User: The target is a Gp13 family phage protein from an unclassified Pseudomonas: MRLHKANYLHLYQAALNLAPSDREEMDRVKPGRCPIQVLTASSNDPTAKAVTDERGNVLAVGGTPGTCIWFVHTTHAEALSARDKLRLFWILRDYLKSLTGHLHVHAYTNIVSLANEKHIKLLNALGATWGGYKRAYDDTRFRQFYF

My starting design is this antibody Fv: VH: EVQLQESGPSLVKPSQTLSLTCSVTGDSITDNAWSWIRKFPGNKLEYMGYILNERNKKYHPSLKSRISITRDTSKNQYYLQLNSVTTEDTATYYCARFGLDYWGQGTSVTVSS VL: DIVLTQSPATLSVTPGDSVSLSCRASQSVSNVLHWYQQKSHESPRLLIKYASTLESGIPSRFSGSGSGTDFTLSINSVETEDFGMYFCQQGYTLSFTFGGGTKLEIK

The predicted pose of the binder on its target:
């Protein structure tokens, strides 16, 4: 299991295998978008990263353009054993530490839907702090988080 | 700027193996996935497949039994092998980056006795 | 396989004319439909990605529209450099397919 720079194929494959909770979140932010177009838009972003298993399956992709932090996971990540899900968490945690160090400086931010319980649990486990609320087109509520 | 250049024989006999090389400059082949495409007489384009790395490749189903795409990261090159060719494999062969945003100039290959 | 049918096969025009080229998919490809230009003895050049987004460096006289199964490439005021072949390509599945092409030629 390895973290490395994301390319167009990694982002394309993540879009084809996007986890249902992340697909729903994408629609909550703005409905009617194509996951392939949304994710592959980062193919030239030098901050874009992918986590792959030993077979080359894409588990997660994400990036930190400017002050934004974003990440999504795939059905391959959902299919991992509990042990391998912990390994994925440690890779994400260690990567965040490399970006922010040991202190919260609020260097990176994004929003997450209150309905996205799995993502909120992950953000808390990674040490996010929380800000205000925001509403979407359909009254879906989002909350700002910081790292 | 990313540049791709195909090289290989222009004439191959039926039943032989077609071997082509794509040389890449302006990008590392380890940073992207890479494709082969061919254009038949009559302007029909066919996507042949891609390589990301030795364990992550995909081929067109009609070619799956006879195609191999490989790479040599030390030379920044990737390769097409197409076994057991027939006159139906006569085409212009292109290498391209997976997103199909950069293409080589193409190389014409004729399969003939 | 998703079949892309382009029409017309050939379009003869005078420089300055405005034209539209059609691409029809056998099933929905969402907006994941791209357009390429290929001039004689050259490689294909990406013009438009995701149905309507111009690739960097492509003149604004090119535009694309459509979603699902019906797509259009438009050229407003054709220039002499625009003559050649035009192909559509779907990227909605890993089994990428291309249309049969439209030849744009001088009348």
């Amino acid at each position: 299991m390895r973290l490395h720079k994301a390319n167009y194929l990694h982002l394309y494959q993540a879009a084809l295998n996007l986890a249902p909770s992340d697909r729903e979140e994408m629609d909550r932010v703005k409905p009617g978008r194509c996951p392939i177009q949304v994710l592959t838009a980062s193919s030239n972003d030098p901050t874009a990263k992918a986590v792959t298993d030993e077979r080359g399956n894409v588990l997660a992709v994400g990036g930190t353009p400017g002050t934004c932090i974003w990440f999504v996971h795939t059905t391959h990540a959902e299919a991992l054993s509990a042990r391998d899900k912990l390994r994925l968490f440690w890779i994400l945690r260690d990567y965040l530490k490399s970006l922010t160090g040991h202190l919260h400086v609020h260097a990176y931010t994004n929003i997450v839907s209150l309905a996205n319980e799995k993502h909120i649990k992950l953000l808390n486990a990674l040490g996010a702090t929380w800000g205000g609320y925001k509403r979407a087109y359909d009254d879906t509520r989002f909350r700002q988080f910081y790292f | 700027e990313v540049q791709l250049q195909e090289s290989g024989p222009s004439l191959v006999k039926p039943s032989q193996t077609l071997s082509l090389t794509c040389s890449v400059t302006g990008d590392s082949i380890t940073d992207n996935a890479w494709s082969w495409i061919r254009k038949f007489p009559g302007n029909k384009l066919e996507y042949m497949g891609y390589i990301l790395n030795e364990r992550n490749k995909k081929y067109h189903p009609s070619l799956k039994s006879r195609i191999s795409i490989t790479r040599d990261t030390s030379k920044n090159q990737y390769y097409l092998q197409l076994n057991s060719v027939t006159t139906e494999d006569t085409a212009t062969y292109y290498c391209a980056r997976f997103g199909l945003d950069y293409w080589g100039q193409g190389t014409s290959v004729t399969v003939s006795s | 396989d998703i079949v892309l049918t382009q029409s017309p096969a050939t379009l003869s025009v005078t420089p300055g004319d405005s034209v539209s080229l059609s691409c029809r998919a056998s099933q929905s490809v969402s907006n994941v439909l791209h357009w390429y230009q290929q001039k004689s003895h050259e490689s294909p050049r990406l013009l438009i990605k995701y149905a309507s987004t111009l690739e960097s460096g492509i003149p604004s006289r090119f535009s694309g529209s459509g979603s699902g199964t019906d797509f259009t490439l438009s050229i407003n005021s054709v220039e002499t450099e625009d003559f050649g072949m035009y192909f559509c390509q779907q990227g909605y599945t890993l089994s990428f397919t291309f249309g049969g092409g439209t030849k744009l030629e001088i009348k």

How does it sit on the target?

Expert: All the structures and outcomes here are computed predictions about the interface, not measurements. Numbering runs sequentially along each chain, and binder residues are marked VH or VL.

The Fv covers a largely helical patch. VH Ala33, Tyr50 and Leu52 surround target Leu9, while VH Phe98 lies against target Tyr8, Leu9 and Tyr12. VL CDR3 gathers around that Tyr12, and VL CDR1 and CDR2 reach target Ile36, Gln37 and Thr40.

User: How would you characterise the impact of VH A33W on the bound state?

Expert: It is predicted to be strongly destabilised. VH Ala33 in CDR1 rests against target Leu9, and with tryptophan no reliable pose emerges. The large indole ring probably cannot fit there.

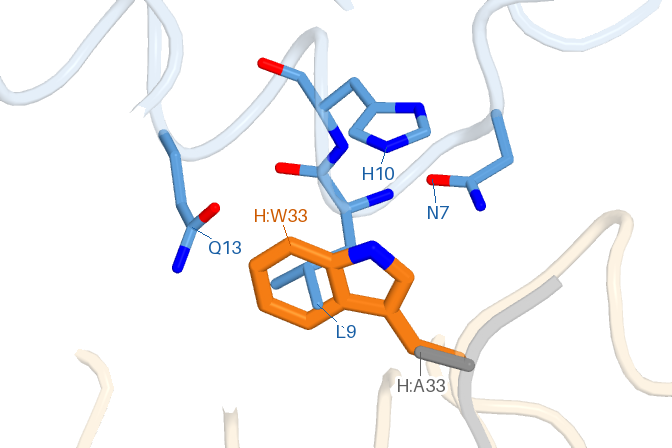
VH A33W overlaid on the earlier pose near target Asn7, Leu9, His10 and Gln13, with the old side chain gray, the new one orange and target residues blue. These views use one predicted model apiece and draw its polar contacts as dashes; the description keeps to bonds found in a majority of the models.

User: With VL S30F, does the binder become less sticky toward the target?

Expert: Yes, far less sticky in the prediction. VL Ser30 in CDR1 only grazes target Cys34, yet phenylalanine leaves the binding mode uncertain. This edge may not suit a bulky hydrophobic ring, though the contacts don't establish why.

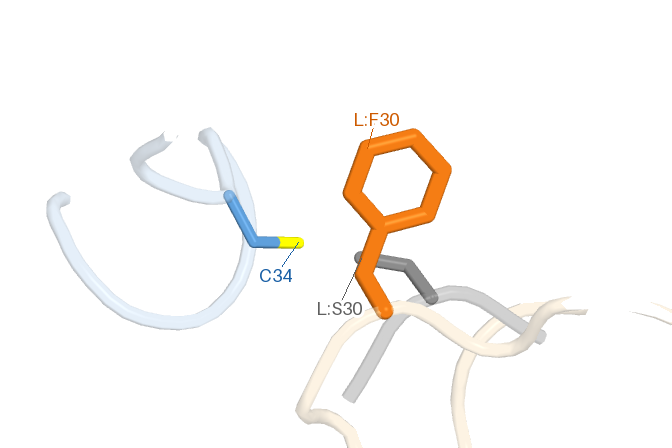
VL S30F beside target Cys34.

User: Categorise VL Y50S: affinity-enhancing, affinity-reducing or affinity-neutral.

Expert: Sharply affinity-reducing, as modelled. VL Tyr50 in CDR2 hydrogen-bonds to target Tyr8 and Thr40 and lies against Ile36 and Gln37. The serine candidate has no dependable pose, presumably because so short a side chain cannot replace the ring's packing.

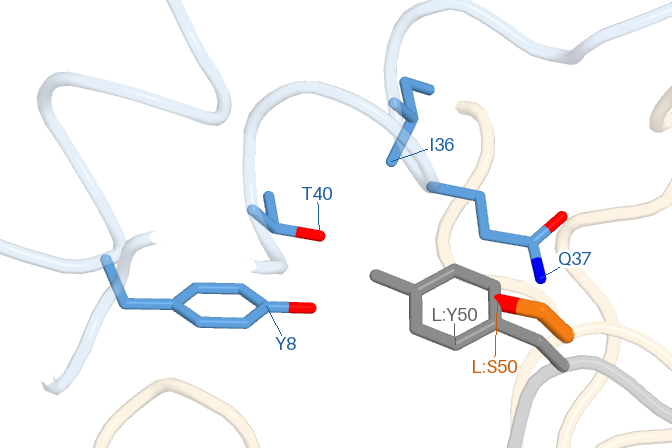
VL Y50S with target Tyr8, Ile36, Gln37 and Thr40.

User: Would ordering VH A33T give me a better binder than I have now?

Expert: No, expect a much worse one. Threonine still meets target Leu9, but the backbone hydrogen bonds from VH Asp31 to target Asn7 and from VL Thr93 to target Tyr12 disappear. As with tryptophan, extra bulk seems to disturb a close fit.

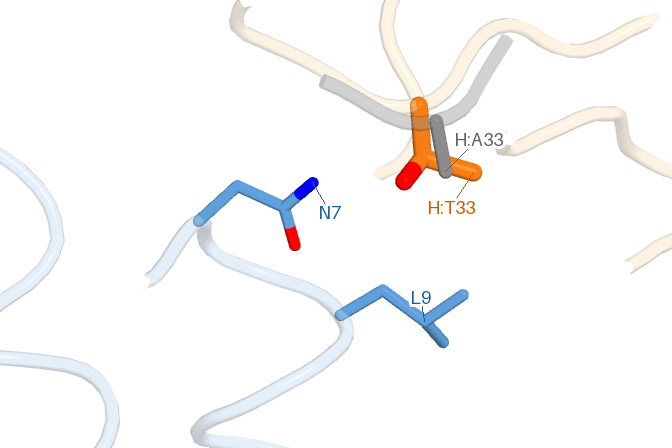
VH A33T near target Asn7 and Leu9.

User: What does VL F96W do to the bound state?

Expert: It is predicted to stabilise it. VL Phe96 in CDR3 packs against target Tyr12. Tryptophan keeps that packing and adds a hydrogen bond to the same residue, which likely explains the gain: an indole offers both an aromatic face and an NH donor. This candidate becomes the current lead.

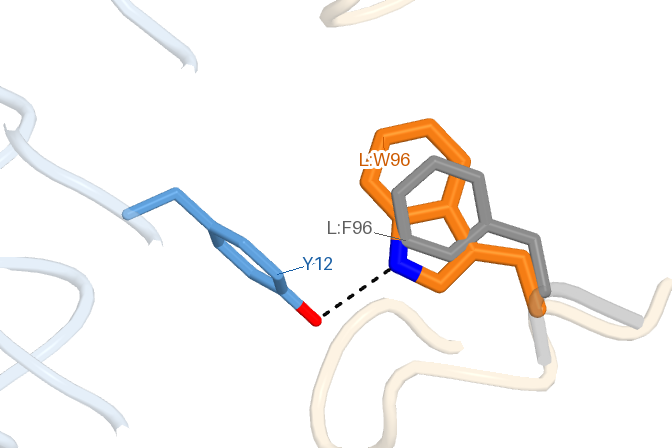
VL F96W against target Tyr12.

User: Does VH L52Q make the current lead less sticky?

Expert: No, it is modelled as about equally sticky. VH Leu52 in CDR2 contacts target Leu9. Glutamine does too, while also touching target His10 and hydrogen-bonding to it and Asn7. VH Arg55 gains a bond to the backbone of target Glu54. The cost of taking polar groups out of water may offset these additions. The swap is not kept.

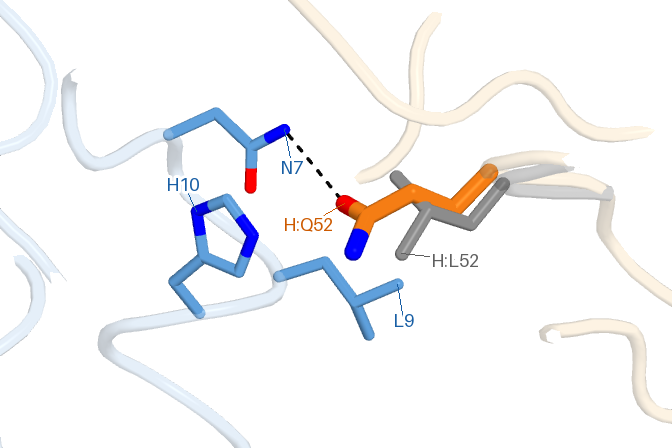
VH L52Q with target Asn7, Leu9 and His10.

User: Which affinity category fits VH N56D?

Expert: Affinity-neutral, by prediction. Asparagine and aspartate at this CDR2 position both just brush target Gln13 and Gly56, so the charge apparently matters little. VL Leu94 loses its contact with target Leu16, at no evident cost. The current lead stands.

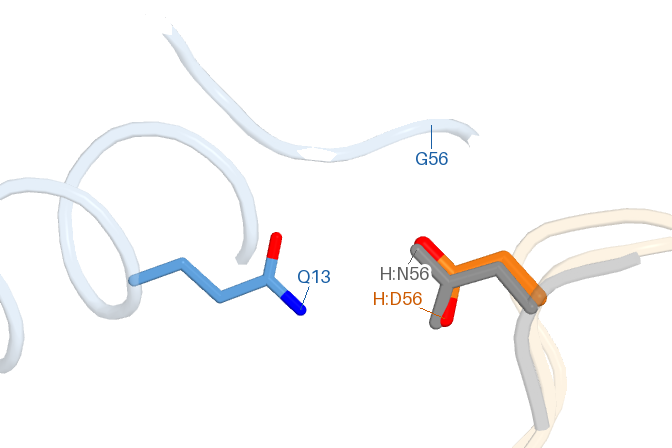
VH N56D near target Gln13 and Gly56.

User: Would I get a better binder by ordering VH Y50A?

Expert: No, a far worse one is predicted. VH Tyr50 in CDR2 presses against target Leu9, and alanine yields no trustworthy pose. Removing the ring probably takes away a wall of the pocket holding that leucine.

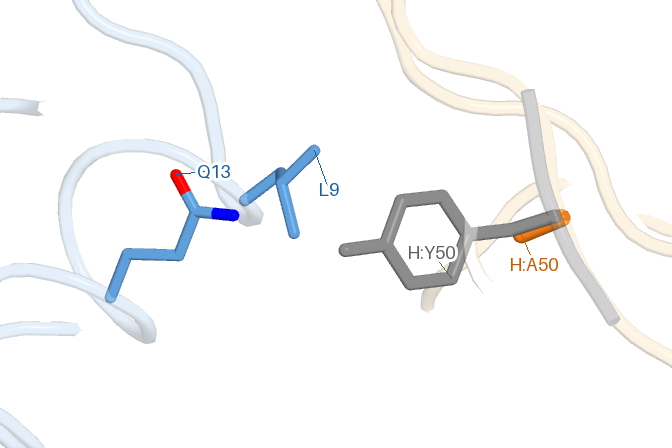
VH Y50A overlaid on the earlier pose, with target Leu9 and Gln13.

User: How does VL T53R affect the bound state?

Expert: The computed bound state is destabilised. VL Thr53 in CDR2 scarcely reaches target Gln37. Arginine forms salt bridges with target Glu24, Asp27 and Asp138, but sits near the like-charged Arg28. The pose also shifts, and VL Tyr50 comes off target Ile36. Repulsion and lost packing may outweigh the new charge pairs.

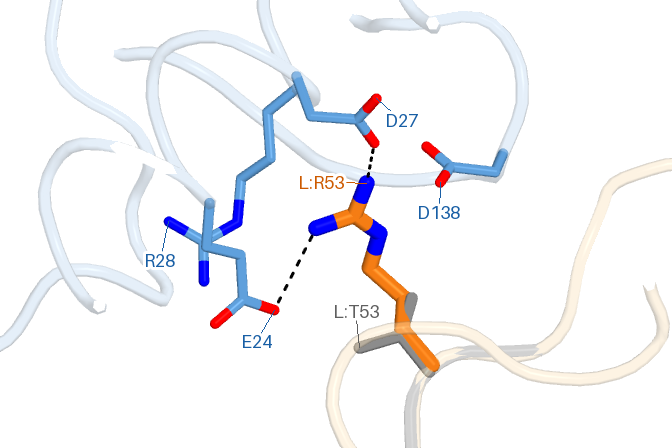
VL T53R with the old binder laid onto the new pose, showing target Glu24, Asp27, Arg28 and Asp138.

User: Is the binder less sticky with VH G99P?

Expert: No, it is predicted to be stickier. VH Gly99 in CDR3 hardly meets target Tyr8, whereas proline packs against it. Proline's ring suits an aromatic face and may also stiffen the loop. The swap joins VL F96W in the current lead.

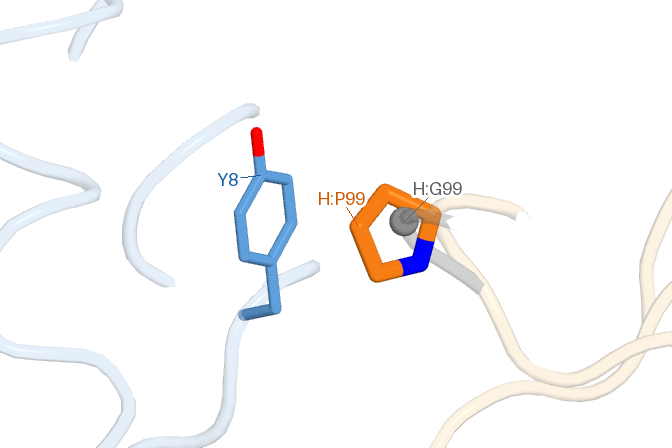
VH G99P against target Tyr8.

User: How would you categorise VL S30D?

Expert: As affinity-neutral in the prediction. Aspartate makes fuller contact with target Cys34 than serine does, without a clear benefit. This edge seems to tolerate a small polar side chain, unlike the phenylalanine. The current lead keeps serine.

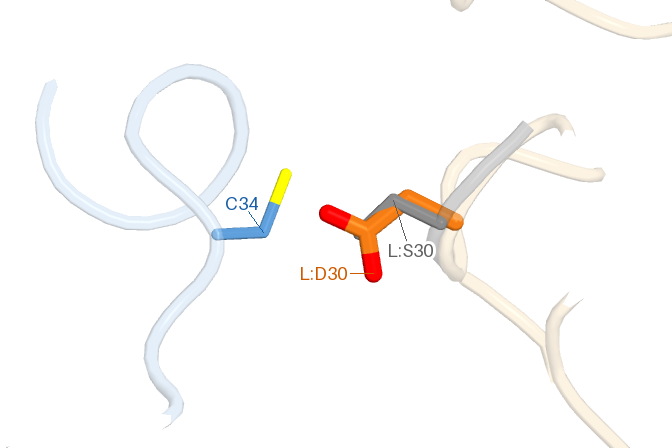
VL S30D beside target Cys34.

User: Would ordering VL L94F get me a better binder?

Expert: No, the modelled binder is much worse. VL Leu94 in CDR3 nestles against target Tyr12 and Leu16. Phenylalanine only skims Tyr12, and the VL Thr93 backbone loses its hydrogen bond to that residue. A flat, rigid ring apparently fits poorly where branched leucine sits well.

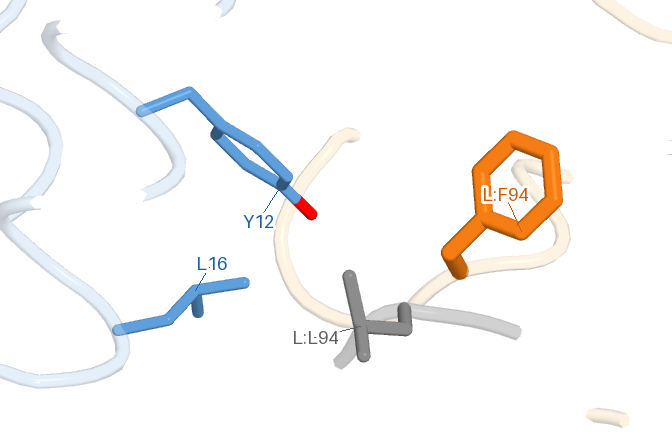
VL L94F with target Tyr12 and Leu16.

User: What is the impact of VL T93N on the bound state?

Expert: It is predicted to be essentially unaltered. This CDR3 position hydrogen-bonds to target Tyr12 through its backbone, which asparagine supplies just as threonine does. That is probably why the swap matters little, and it is not carried forward.

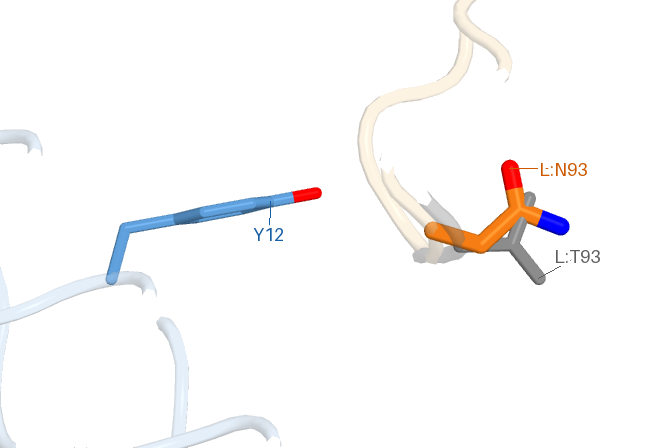
VL T93N near target Tyr12.

User: With VL N31Q, does the binder lose stickiness?

Expert: No, predicted stickiness is about equal. VL Asn31 in CDR1 hydrogen-bonds to target Gln37, while the longer glutamine only grazes Gln37 and Cys34. That bond evidently contributes little. The current lead is unchanged.

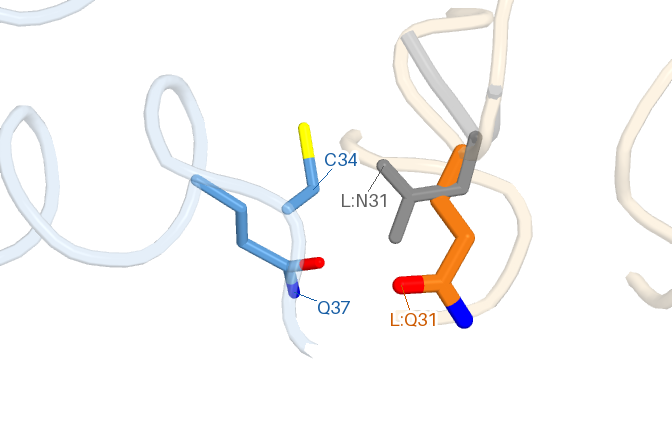
VL N31Q near target Cys34 and Gln37.

User: Categorise the effect of VH F98Y on affinity.

Expert: Strongly affinity-reducing, as computed. VH Phe98 in CDR3 sits among target Tyr8, Leu9 and Tyr12, and tyrosine gives no convincing pose. The only addition is a hydroxyl, which may lack room or a polar partner in this hydrophobic cluster.

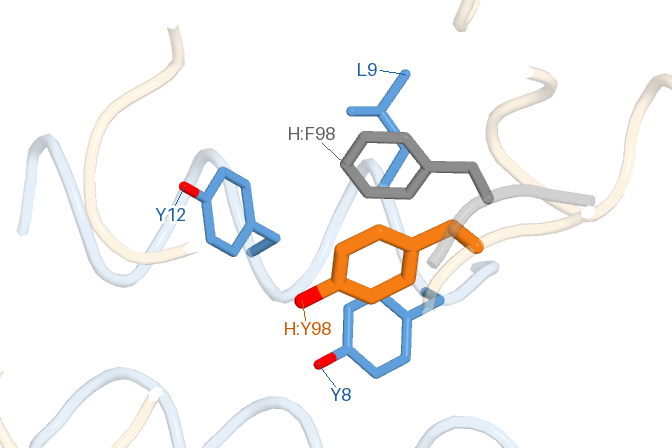
VH F98Y overlaid on the earlier pose, with target Tyr8, Leu9 and Tyr12.

User: Would ordering VL Y50W give me a better binder than the current lead?

Expert: No, expect an equivalent one. Tryptophan gives up tyrosine's hydrogen bonds to target Tyr8 and Thr40 but keeps the packing on Ile36 and Gln37. Taken with the serine result, this suggests the aromatic surface matters more than the hydroxyl. Tyrosine stays.

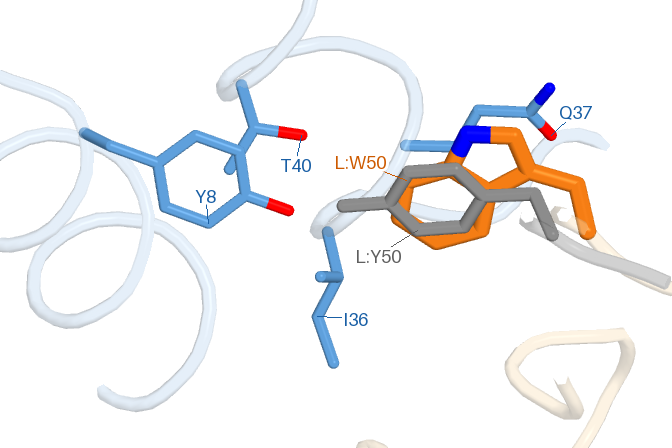
VL Y50W with target Tyr8, Ile36, Gln37 and Thr40.

User: Which design is best overall?

Expert: The one carrying VL F96W and VH G99P, predicted to bind far better than the start: VH: EVQLQESGPSLVKPSQTLSLTCSVTGDSITDNAWSWIRKFPGNKLEYMGYILNERNKKYHPSLKSRISITRDTSKNQYYLQLNSVTTEDTATYYCARFPLDYWGQGTSVTVSS VL: DIVLTQSPATLSVTPGDSVSLSCRASQSVSNVLHWYQQKSHESPRLLIKYASTLESGIPSRFSGSGSGTDFTLSINSVETEDFGMYFCQQGYTLSWTFGGGTKLEIK

Its interface is confidently modelled. It keeps the starting contacts, adds those made by the swaps, and shows a hydrogen bond from VH Asn56 to the backbone of target Gly56.

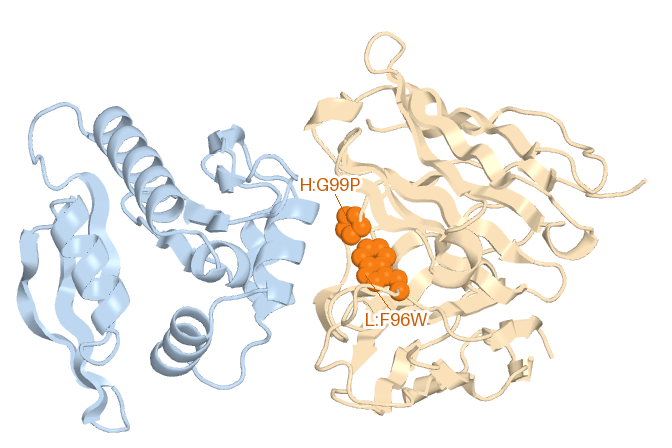
The whole final complex, with the target pale blue, the binder pale orange and side chains that differ from the start as orange spheres.

User: So what does this target want from a binder?

Expert: The predictions favor a close fit around target Tyr8, Leu9 and Tyr12. Leu9 is best served by a small alanine at VH 33, a tyrosine ring at VH 50 and phenylalanine at VH 98. Tyr8 benefits from proline at VH 99, and Tyr12 from leucine at VL 94 and a hydrogen-bonding tryptophan at VL 96. Target Ile36 and Gln37 call for a large aromatic at VL 50.

Polar swaps at VH 52 and 56 and VL 30, 31 and 93 are tolerated without predicted gain. The predictions argue against enlarging VH 33, stripping the ring from position 50 of either chain, adding a hydroxyl at VH 98, or placing phenylalanine at VL 30 or 94. They also disfavor arginine at VL 53, where new salt bridges come with a shifted pose.